Substitutions in a nanobody directed at a tetracycline repressor-like protein

The target is a tetracycline repressor-like C-terminal domain-containing protein from Cytophagia: MEKEAKSPKAKTGAKKPQSADIRAKYKDHVLENGAAPSSFFLFAKSLKLKEEDLYEFYNSFESIEKGIWHDFVNSTIQAIESEKVYEEYSVREKLLAFYYTLIEELKRNRSYILWQMQAVKHPTTTPYFLKAFKSEFLSWANNLVIEGKDTDEIANRPFISDRYGEAMWVQTLFILNFWHKDESKGFEKTDAAIEKAVNLAFDLMGRGAVDSLLDLAKFIYQSKKEA

The starting binder is a nanobody (VHH): EVQLVESGGGTVQPGGSLRLSCEVSGTISYIYRGGWDRQAPGKQRELVATILAIGYTEYADSVKGRFAISRDKDKNTVYLEMNNLKPEDTAVYYCDVRVYSFGSSRFRHSWGQGTQVTVSS

This is the structural model for those sequences.
Amino acid sequence: MEKEAKSPKAKTGAKKPQSADIRAKYKDHVLENGAAPSSFFLFAKSLKLKEEDLYEFYNSFESIEKGIWHDFVNSTIQAIESEKVYEEYSVREKLLAFYYTLIEELKRNRSYILWQMQAVKHPTTTPYFLKAFKSEFLSWANNLVIEGKDTDEIANRPFISDRYGEAMWVQTLFILNFWHKDESKGFEKTDAAIEKAVNLAFDLMGRGAVDSLLDLAKFIYQSKKEA
Amino acid sequence: EVQLVESGGGTVQPGGSLRLSCEVSGTISYIYRGGWDRQAPGKQRELVATILAIGYTEYADSVKGRFAISRDKDKNTVYLEMNNLKPEDTAVYYCDVRVYSFGSSRFRHSWGQGTQVTVSS
Repeated sequence: MEKEAKSPKAKTGAKKPQSADIRAKYKDHVLENGAAPSSFFLFAKSLKLKEEDLYEFYNSFESIEKGIWHDFVNSTIQAIESEKVYEEYSVREKLLAFYYTLIEELKRNRSYILWQMQAVKHPTTTPYFLKAFKSEFLSWANNLVIEGKDTDEIANRPFISDRYGEAMWVQTLFILNFWHKDESKGFEKTDAAIEKAVNLAFDLMGRGAVDSLLDLAKFIYQSKKEA
Repeated sequence: EVQLVESGGGTVQPGGSLRLSCEVSGTISYIYRGGWDRQAPGKQRELVATILAIGYTEYADSVKGRFAISRDKDKNTVYLEMNNLKPEDTAVYYCDVRVYSFGSSRFRHSWGQGTQVTVSS
């Protein structure tokens, strides 16, 4: 009689669910019931945890939701940075890779995301569940801006270029909202929107017409001052 | 332009195994979604397996547990390991990728020319 194999070491009994298991169970509950769990106690029980053990990971359903969205961005950044040639990508290419990778992950979670987005009342502000996502994104994006200035892909414009990470965050909110409302087959309009938005952003951030306008304004100001 | 080179098809007996490969070549490319479709004679093309850059995989119910999709980031190649093949797996298999080509600055949803897999008893 052979031994049941070692199925993957699935669980060690006591099972100490990882934070990822908690997030997955929460998403499943929402998809199955159309709403968050009725109580933290019952949700902990469904995980075979005491409520106090669940509090070691999360102290509210809102914190679980923040964790779900943080995982989307963290998984995306880890995936693109694991590409062998990632460090050879331009900063524009890194940002494109980020958005295409993120949107493919979001597509497979669309029902959950549609549920979550129902509560958004002010699309111009960062919803609470995106606060950790935003923080991780800005850390990554601000490093891209530094890299882009070093490689001359991004023009160094005092006071303006220091805010490009925040501008990329506004672009990220635009892309999320566009995708959320995209009714095209396969979300093909979102793919085009990503390409167009990122290319426009880099047309504006790179040396070009904006710098020519600033040069003209400086010349006019200096000419008035010297006259 | 993105070019797809598929290989690994052939004829096997029921219970046999094959490994399909799809190499994305040409300009520098980023595969953000890889996959395989198949089309049996007289039938509609169907999605067989998908792999995302984040590592998530998904399979058609008919192949779960028998097929495994994977990706080699160094070679920019998507693989389909097909085990315990059955006569109903007989089809032309198409690489199905979503790629951003950095050289042309364009995204592409591309399919290969197809490779025949025949499982004959």

The site is largely helical and rich in glutamate. Target Glu83, Glu93, Glu104 and Glu105 accompany the less polar Tyr89, Leu96, Ala97 and Tyr100, and the basic Arg108. All three binder CDR loops and part of the framework make contact. Every structure and binding outcome here is a computed prediction, not a measurement. Substitutions always refer to the binder, and each variant is built on and compared with the baseline, the best design so far.

1. Against the baseline, the p.Phe102Trp variant loses heavily on predicted affinity. Binder Phe102 in CDR3 rests against target Tyr89 and Glu93, whereas the variant cannot be placed reliably on the target. The larger indole may not fit where the phenyl ring does.

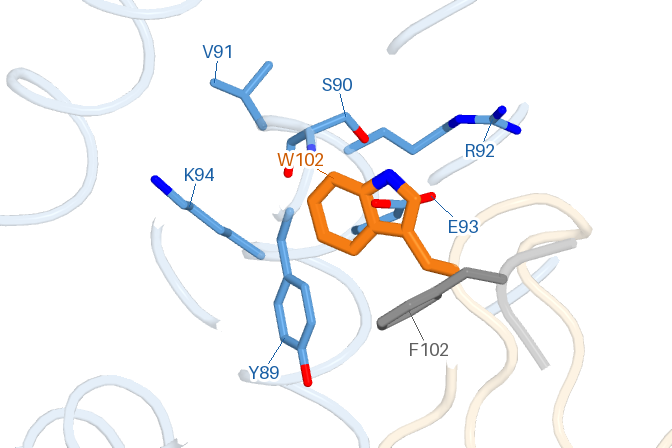
The p.Phe102Trp variant is overlaid on the baseline pose near target Tyr89 and Glu93, with the old side chain gray, the new one orange and target residues blue. Throughout, dashed lines are the polar contacts of just the one model drawn; the text counts only contacts that most of the models share.

2. The predicted effect of p.Leu52Met + p.Ile54Leu + p.Tyr56Trp on binding is strongly negative. In the baseline CDR2, Leu52 contacts target Glu104, Ile54 meets target Ser75, Ala79 and Glu105, and Tyr56 lies against target Arg108. The replacements remain hydrophobic but change shape or size. No dependable complex emerges, so the cause is unresolved.

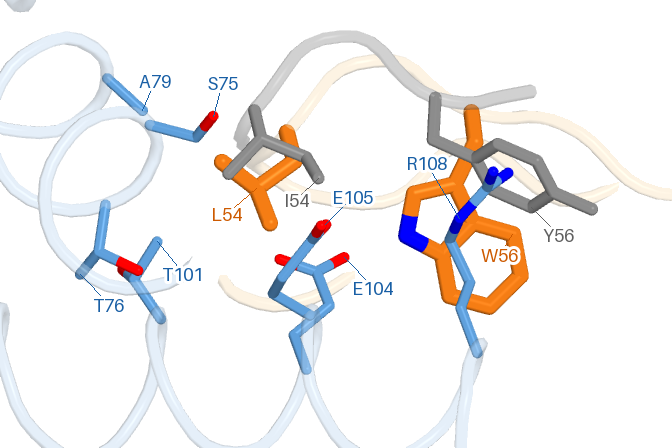
Substitutions p.Ile54Leu + p.Tyr56Trp are shown with target Ser75, Ala79, Glu105 and Arg108.

3. According to the prediction, the p.Tyr30His + p.Arg33Gly + p.Leu52Thr variant binds far worse than the baseline. In CDR1, Tyr30 originally contacts target Glu83 and Ala97 and hydrogen-bonds to Thr101, while binder Arg33 forms a salt bridge with target Glu104. The variant's placement is uncertain. All three side chains shrink and a complementary charge disappears, any of which could contribute.

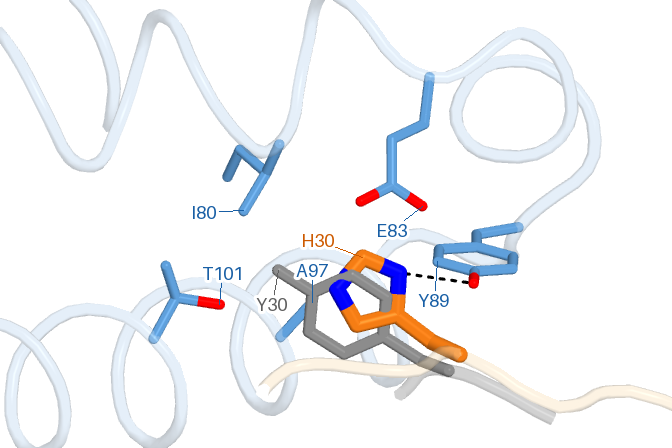
Substitution p.Tyr30His is shown with target Glu83, Ala97 and Thr101.

4. Comparing p.Tyr30Phe + p.Tyr56Phe with the baseline gives the predicted binding advantage to the baseline. Binder Phe56 still meets target Arg108. Binder Phe30 touches target Ile80, Glu83, Tyr89 and Ala97 but lacks the hydroxyl that bonds to Thr101. Extra packing apparently fails to replace that bond, although the two substitutions are not tested separately.

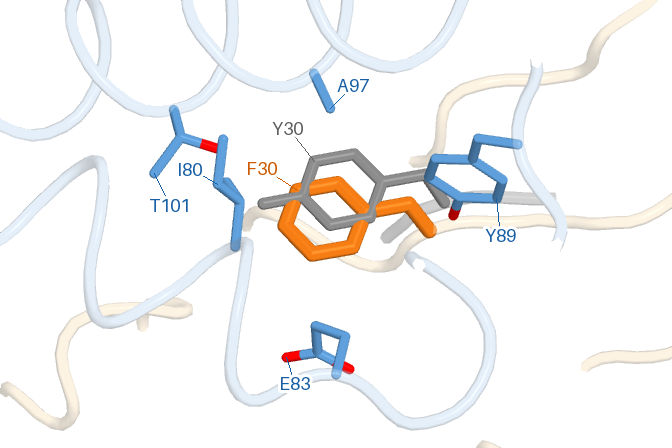
Substitution p.Tyr30Phe is shown with target Ile80, Tyr89, Ala97 and Thr101.

5. With p.Arg33Ile + p.Ala53Tyr + p.Phe102Trp, predicted binding suffers severely. Isoleucine cannot form a salt bridge to target Glu104, and tyrosine adds bulk where CDR2 Ala53 only grazes target Ala79 and Thr101. No reliable arrangement is found. Since p.Phe102Trp is damaging alone, the result says little about the other two.

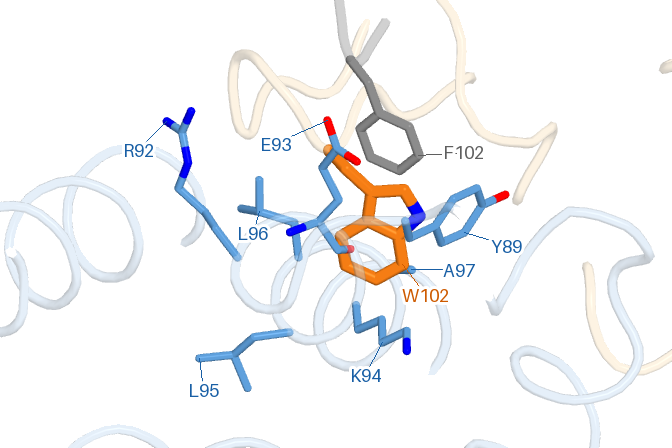
Substitution p.Phe102Trp, with this variant overlaid on the baseline pose, is shown with target Tyr89, Glu93 and Leu96.

6. The pair p.Tyr30Arg + p.Tyr56Trp appears highly detrimental to modelled binding. It replaces the ring that bonds to target Thr101 with a flexible cation and enlarges the ring beside target Arg108. Positive charge might seem to suit an acidic site, but the variant has no trustworthy binding geometry, leaving each substitution's share unknown.

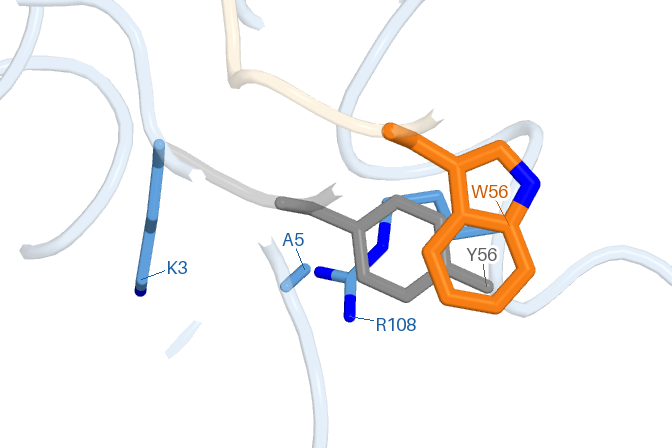
Substitution p.Tyr56Trp is shown with target Lys3, Ala5 and Arg108.

7. Against the baseline, the p.Arg33Lys + p.Tyr56Ile + p.Arg108Leu variant loses by a wide margin on predicted affinity. Lysine keeps the charge that pairs with target Glu104, isoleucine removes the aromatic face beside target Arg108, and the binder's own Arg108 in CDR3 has no stable contact to lose. The modelled complex is too uncertain to explain the loss. The starting design remains the baseline.

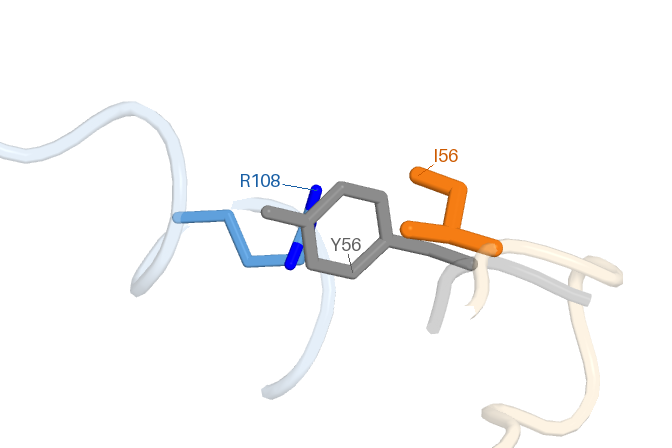
Substitution p.Tyr56Ile is shown with target Arg108.

8. The predicted effect of p.Glu58Asp + p.Ser105His + p.Phe107Pro on binding is positive. In CDR3, Ser105 only brushes target Arg92 and Glu195, whereas His105 sits against Glu195 and makes a backbone hydrogen bond to target Tyr100. Binder Pro107 keeps contact with that tyrosine but gives up target Asp191. Position 58 in CDR2 has no lasting contact before or after. Elsewhere, binder Tyr100 gains a backbone hydrogen bond to target Tyr89. Proline may stiffen CDR3 while histidine extends its reach, but neither effect is isolated. All three substitutions are carried forward.

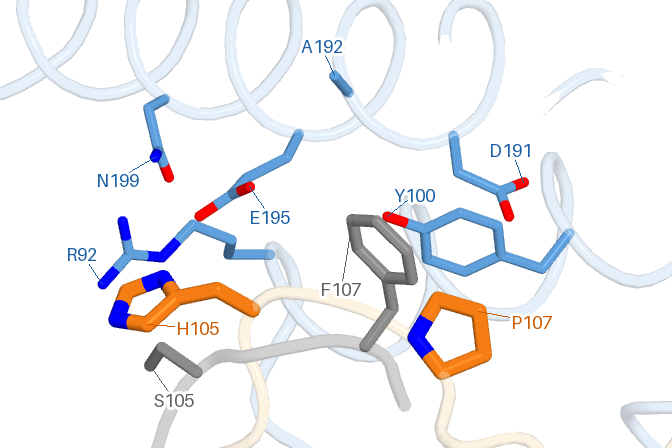
Substitutions p.Ser105His + p.Phe107Pro are shown with target Arg92, Tyr100, Asp191 and Glu195.

9. According to the prediction, the p.Arg98Phe variant binds far worse than the baseline. Arg98 in CDR3 forms a salt bridge with target Glu104, despite lying near the like-charged target Lys107. Phenylalanine makes no persistent contact, and the bridge from binder Arg106 to target Glu195 also disappears. Arginine's contribution seems to outweigh any repulsion and may include supporting the loop.

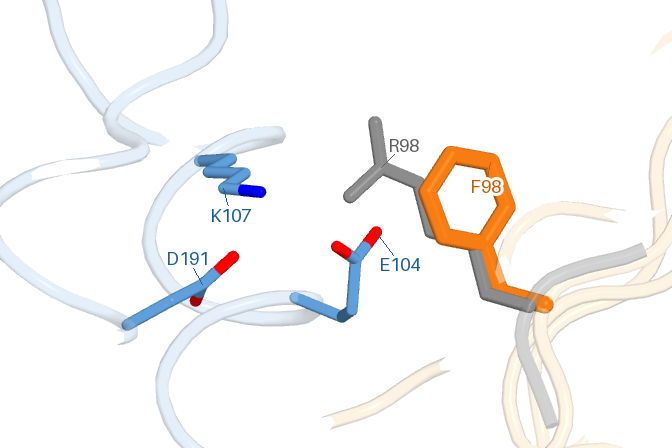
Substitution p.Arg98Phe is shown with target Glu104, Lys107 and Asp191.

10. Comparing p.Ile28Ser + p.Gly34Ala + p.Ile54Ser with the baseline gives roughly a tie in predicted binding. In CDR1, Ser28 gives up isoleucine's packing against target Val85 and Glu88, and position 34 still has no stable contact. Binder Ser54 trades packing for a hydrogen bond to target Glu105. Framework Lys73 gains a salt bridge to target Glu83, while binder Arg98 loses its bridge. Gains and losses plausibly cancel, and the baseline is unchanged.

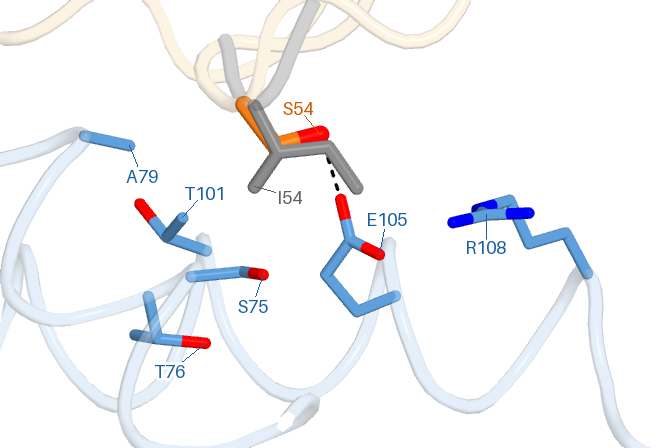
Substitution p.Ile54Ser is shown with target Ser75, Ala79 and Glu105.

11. With p.Leu52Ile + p.Ile54Ser, predicted binding improves. Binder Leu52 contacts only target Glu104, whereas the β-branched Ile52 also reaches target Glu105 and Arg108. Binder Ser54 again hydrogen-bonds to Glu105, and a hydroxyl may suit that carboxylate better than a hydrocarbon does. The gain belongs to the pair, and both join the baseline.

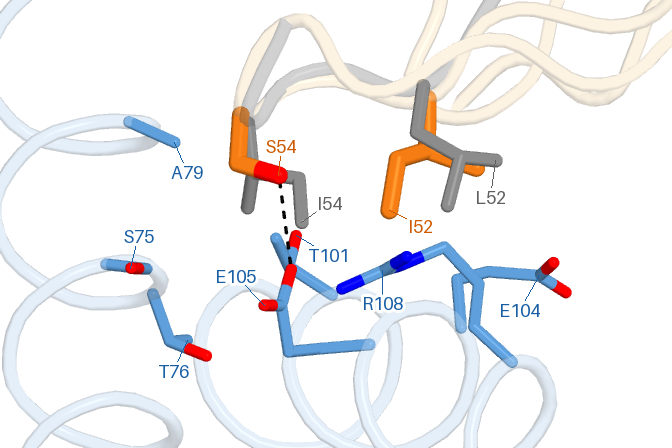
Substitutions p.Leu52Ile + p.Ile54Ser are shown with target Glu104, Glu105 and Arg108.

12. Substitution p.Ile28Ser appears beneficial to modelled binding. Binder Ile28 leans on target Val85 and Glu88; serine keeps the Val85 contact and hydrogen-bonds to Glu88. Binder Asp58 also gains a salt bridge to target Arg108. The same serine lacks the Glu88 bond in variant 10, suggesting that its value depends on the surrounding sequence. It is carried forward.

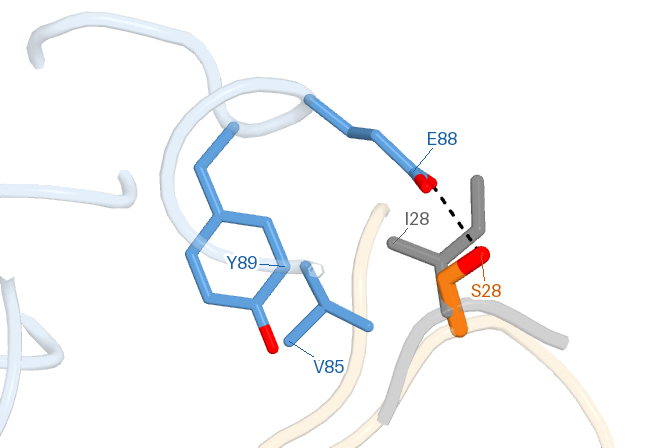
Substitution p.Ile28Ser is shown with target Val85, Glu88 and Tyr89.

13. Against the baseline, the p.Arg33Lys + p.Arg106Asp variant loses on predicted affinity. Binder Lys33 preserves the salt bridge to target Glu104. In CDR3, Arg106 contacts target Ala192 and pairs with Glu195, which Asp106 scarcely reaches. Charge reversal beside a glutamate is the likelier cause, though it is not isolated and binder Ser28 also loses its contacts.

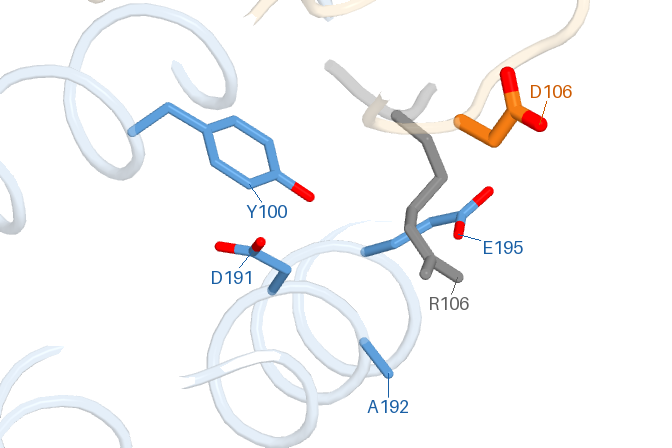
Substitution p.Arg106Asp is shown with target Asp191, Ala192 and Glu195.

14. The predicted effect of p.Ser29Glu + p.Tyr56Asn + p.Asp58Tyr on binding is strongly negative. Binder Tyr56 hydrogen-bonds to target Asp71 and lies against Glu105 and Arg108; asparagine offers only a hydrogen bond to Glu105. Binder Tyr58 forfeits the salt bridge to target Arg108, and position 29 in CDR1 remains marginal. New hydrogen bonds from binder Thr50 and Thr57 to that arginine apparently do not compensate, and the baseline stands.

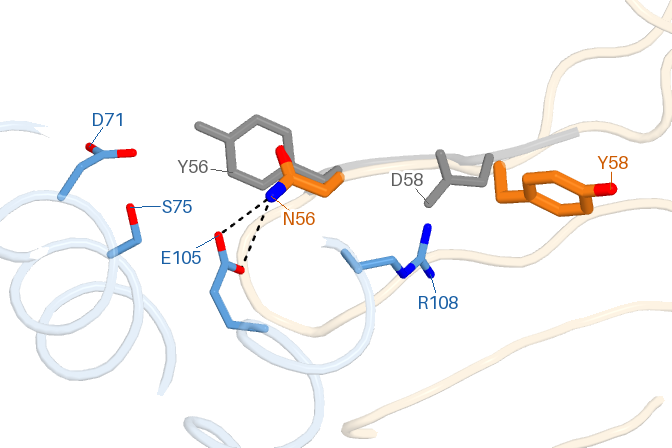
Substitutions p.Tyr56Asn + p.Asp58Tyr are shown with target Asp71, Glu105 and Arg108.

The best design overall is variant 12, which carries p.Ile28Ser + p.Leu52Ile + p.Ile54Ser + p.Glu58Asp + p.Ser105His + p.Phe107Pro. Its interface is modelled with confidence, and it is predicted to bind far better than the start.

Final sequence: EVQLVESGGGTVQPGGSLRLSCEVSGTSSYIYRGGWDRQAPGKQRELVATIIASGYTDYADSVKGRFAISRDKDKNTVYLEMNNLKPEDTAVYYCDVRVYSFGSHRPRHSWGQGTQVTVSS

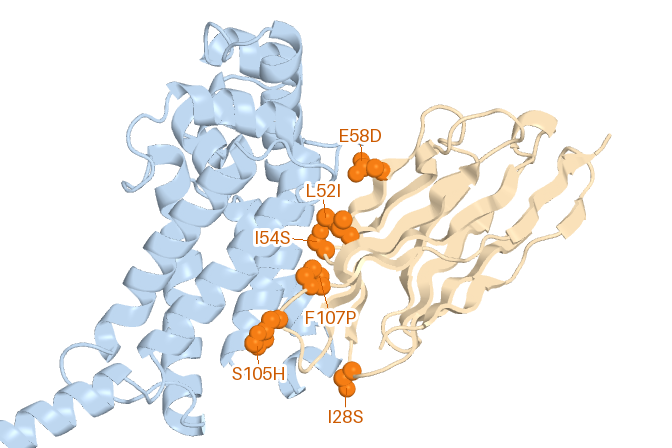
The final complex is shown with the target pale blue, the binder pale orange and side chains that differ from the start as orange spheres.

The predictions favor a binder that complements the target's charges. Binder Arg33 and Arg98 pair with target Glu104, Arg106 with target Glu195, and framework Arg71 with target Glu83. Binder Asp58 and Asp74 answer target Arg108 and Lys84.

Aromatic residues cover the less polar surface: binder Tyr30, Tyr32, Tyr100 and Phe102 together lie over target Tyr89, Leu96, Ala97 and Tyr100. Tyrosine is favored at binder positions 30 and 56, where it supplies both packing and hydrogen bonding. Small hydroxyl side chains at 28 and 54 suit target Glu88 and Glu105. Binder Ile52, His105 and Pro107 complete the interface, although they, like Ser54 and Asp58, are supported only in combination.

The predictions disfavor tryptophan at binder position 102 and phenylalanine at 98, each tested alone. Less directly, they argue against replacing Tyr30 or Tyr56, removing the charge at 33 or 58, or reversing it at 106.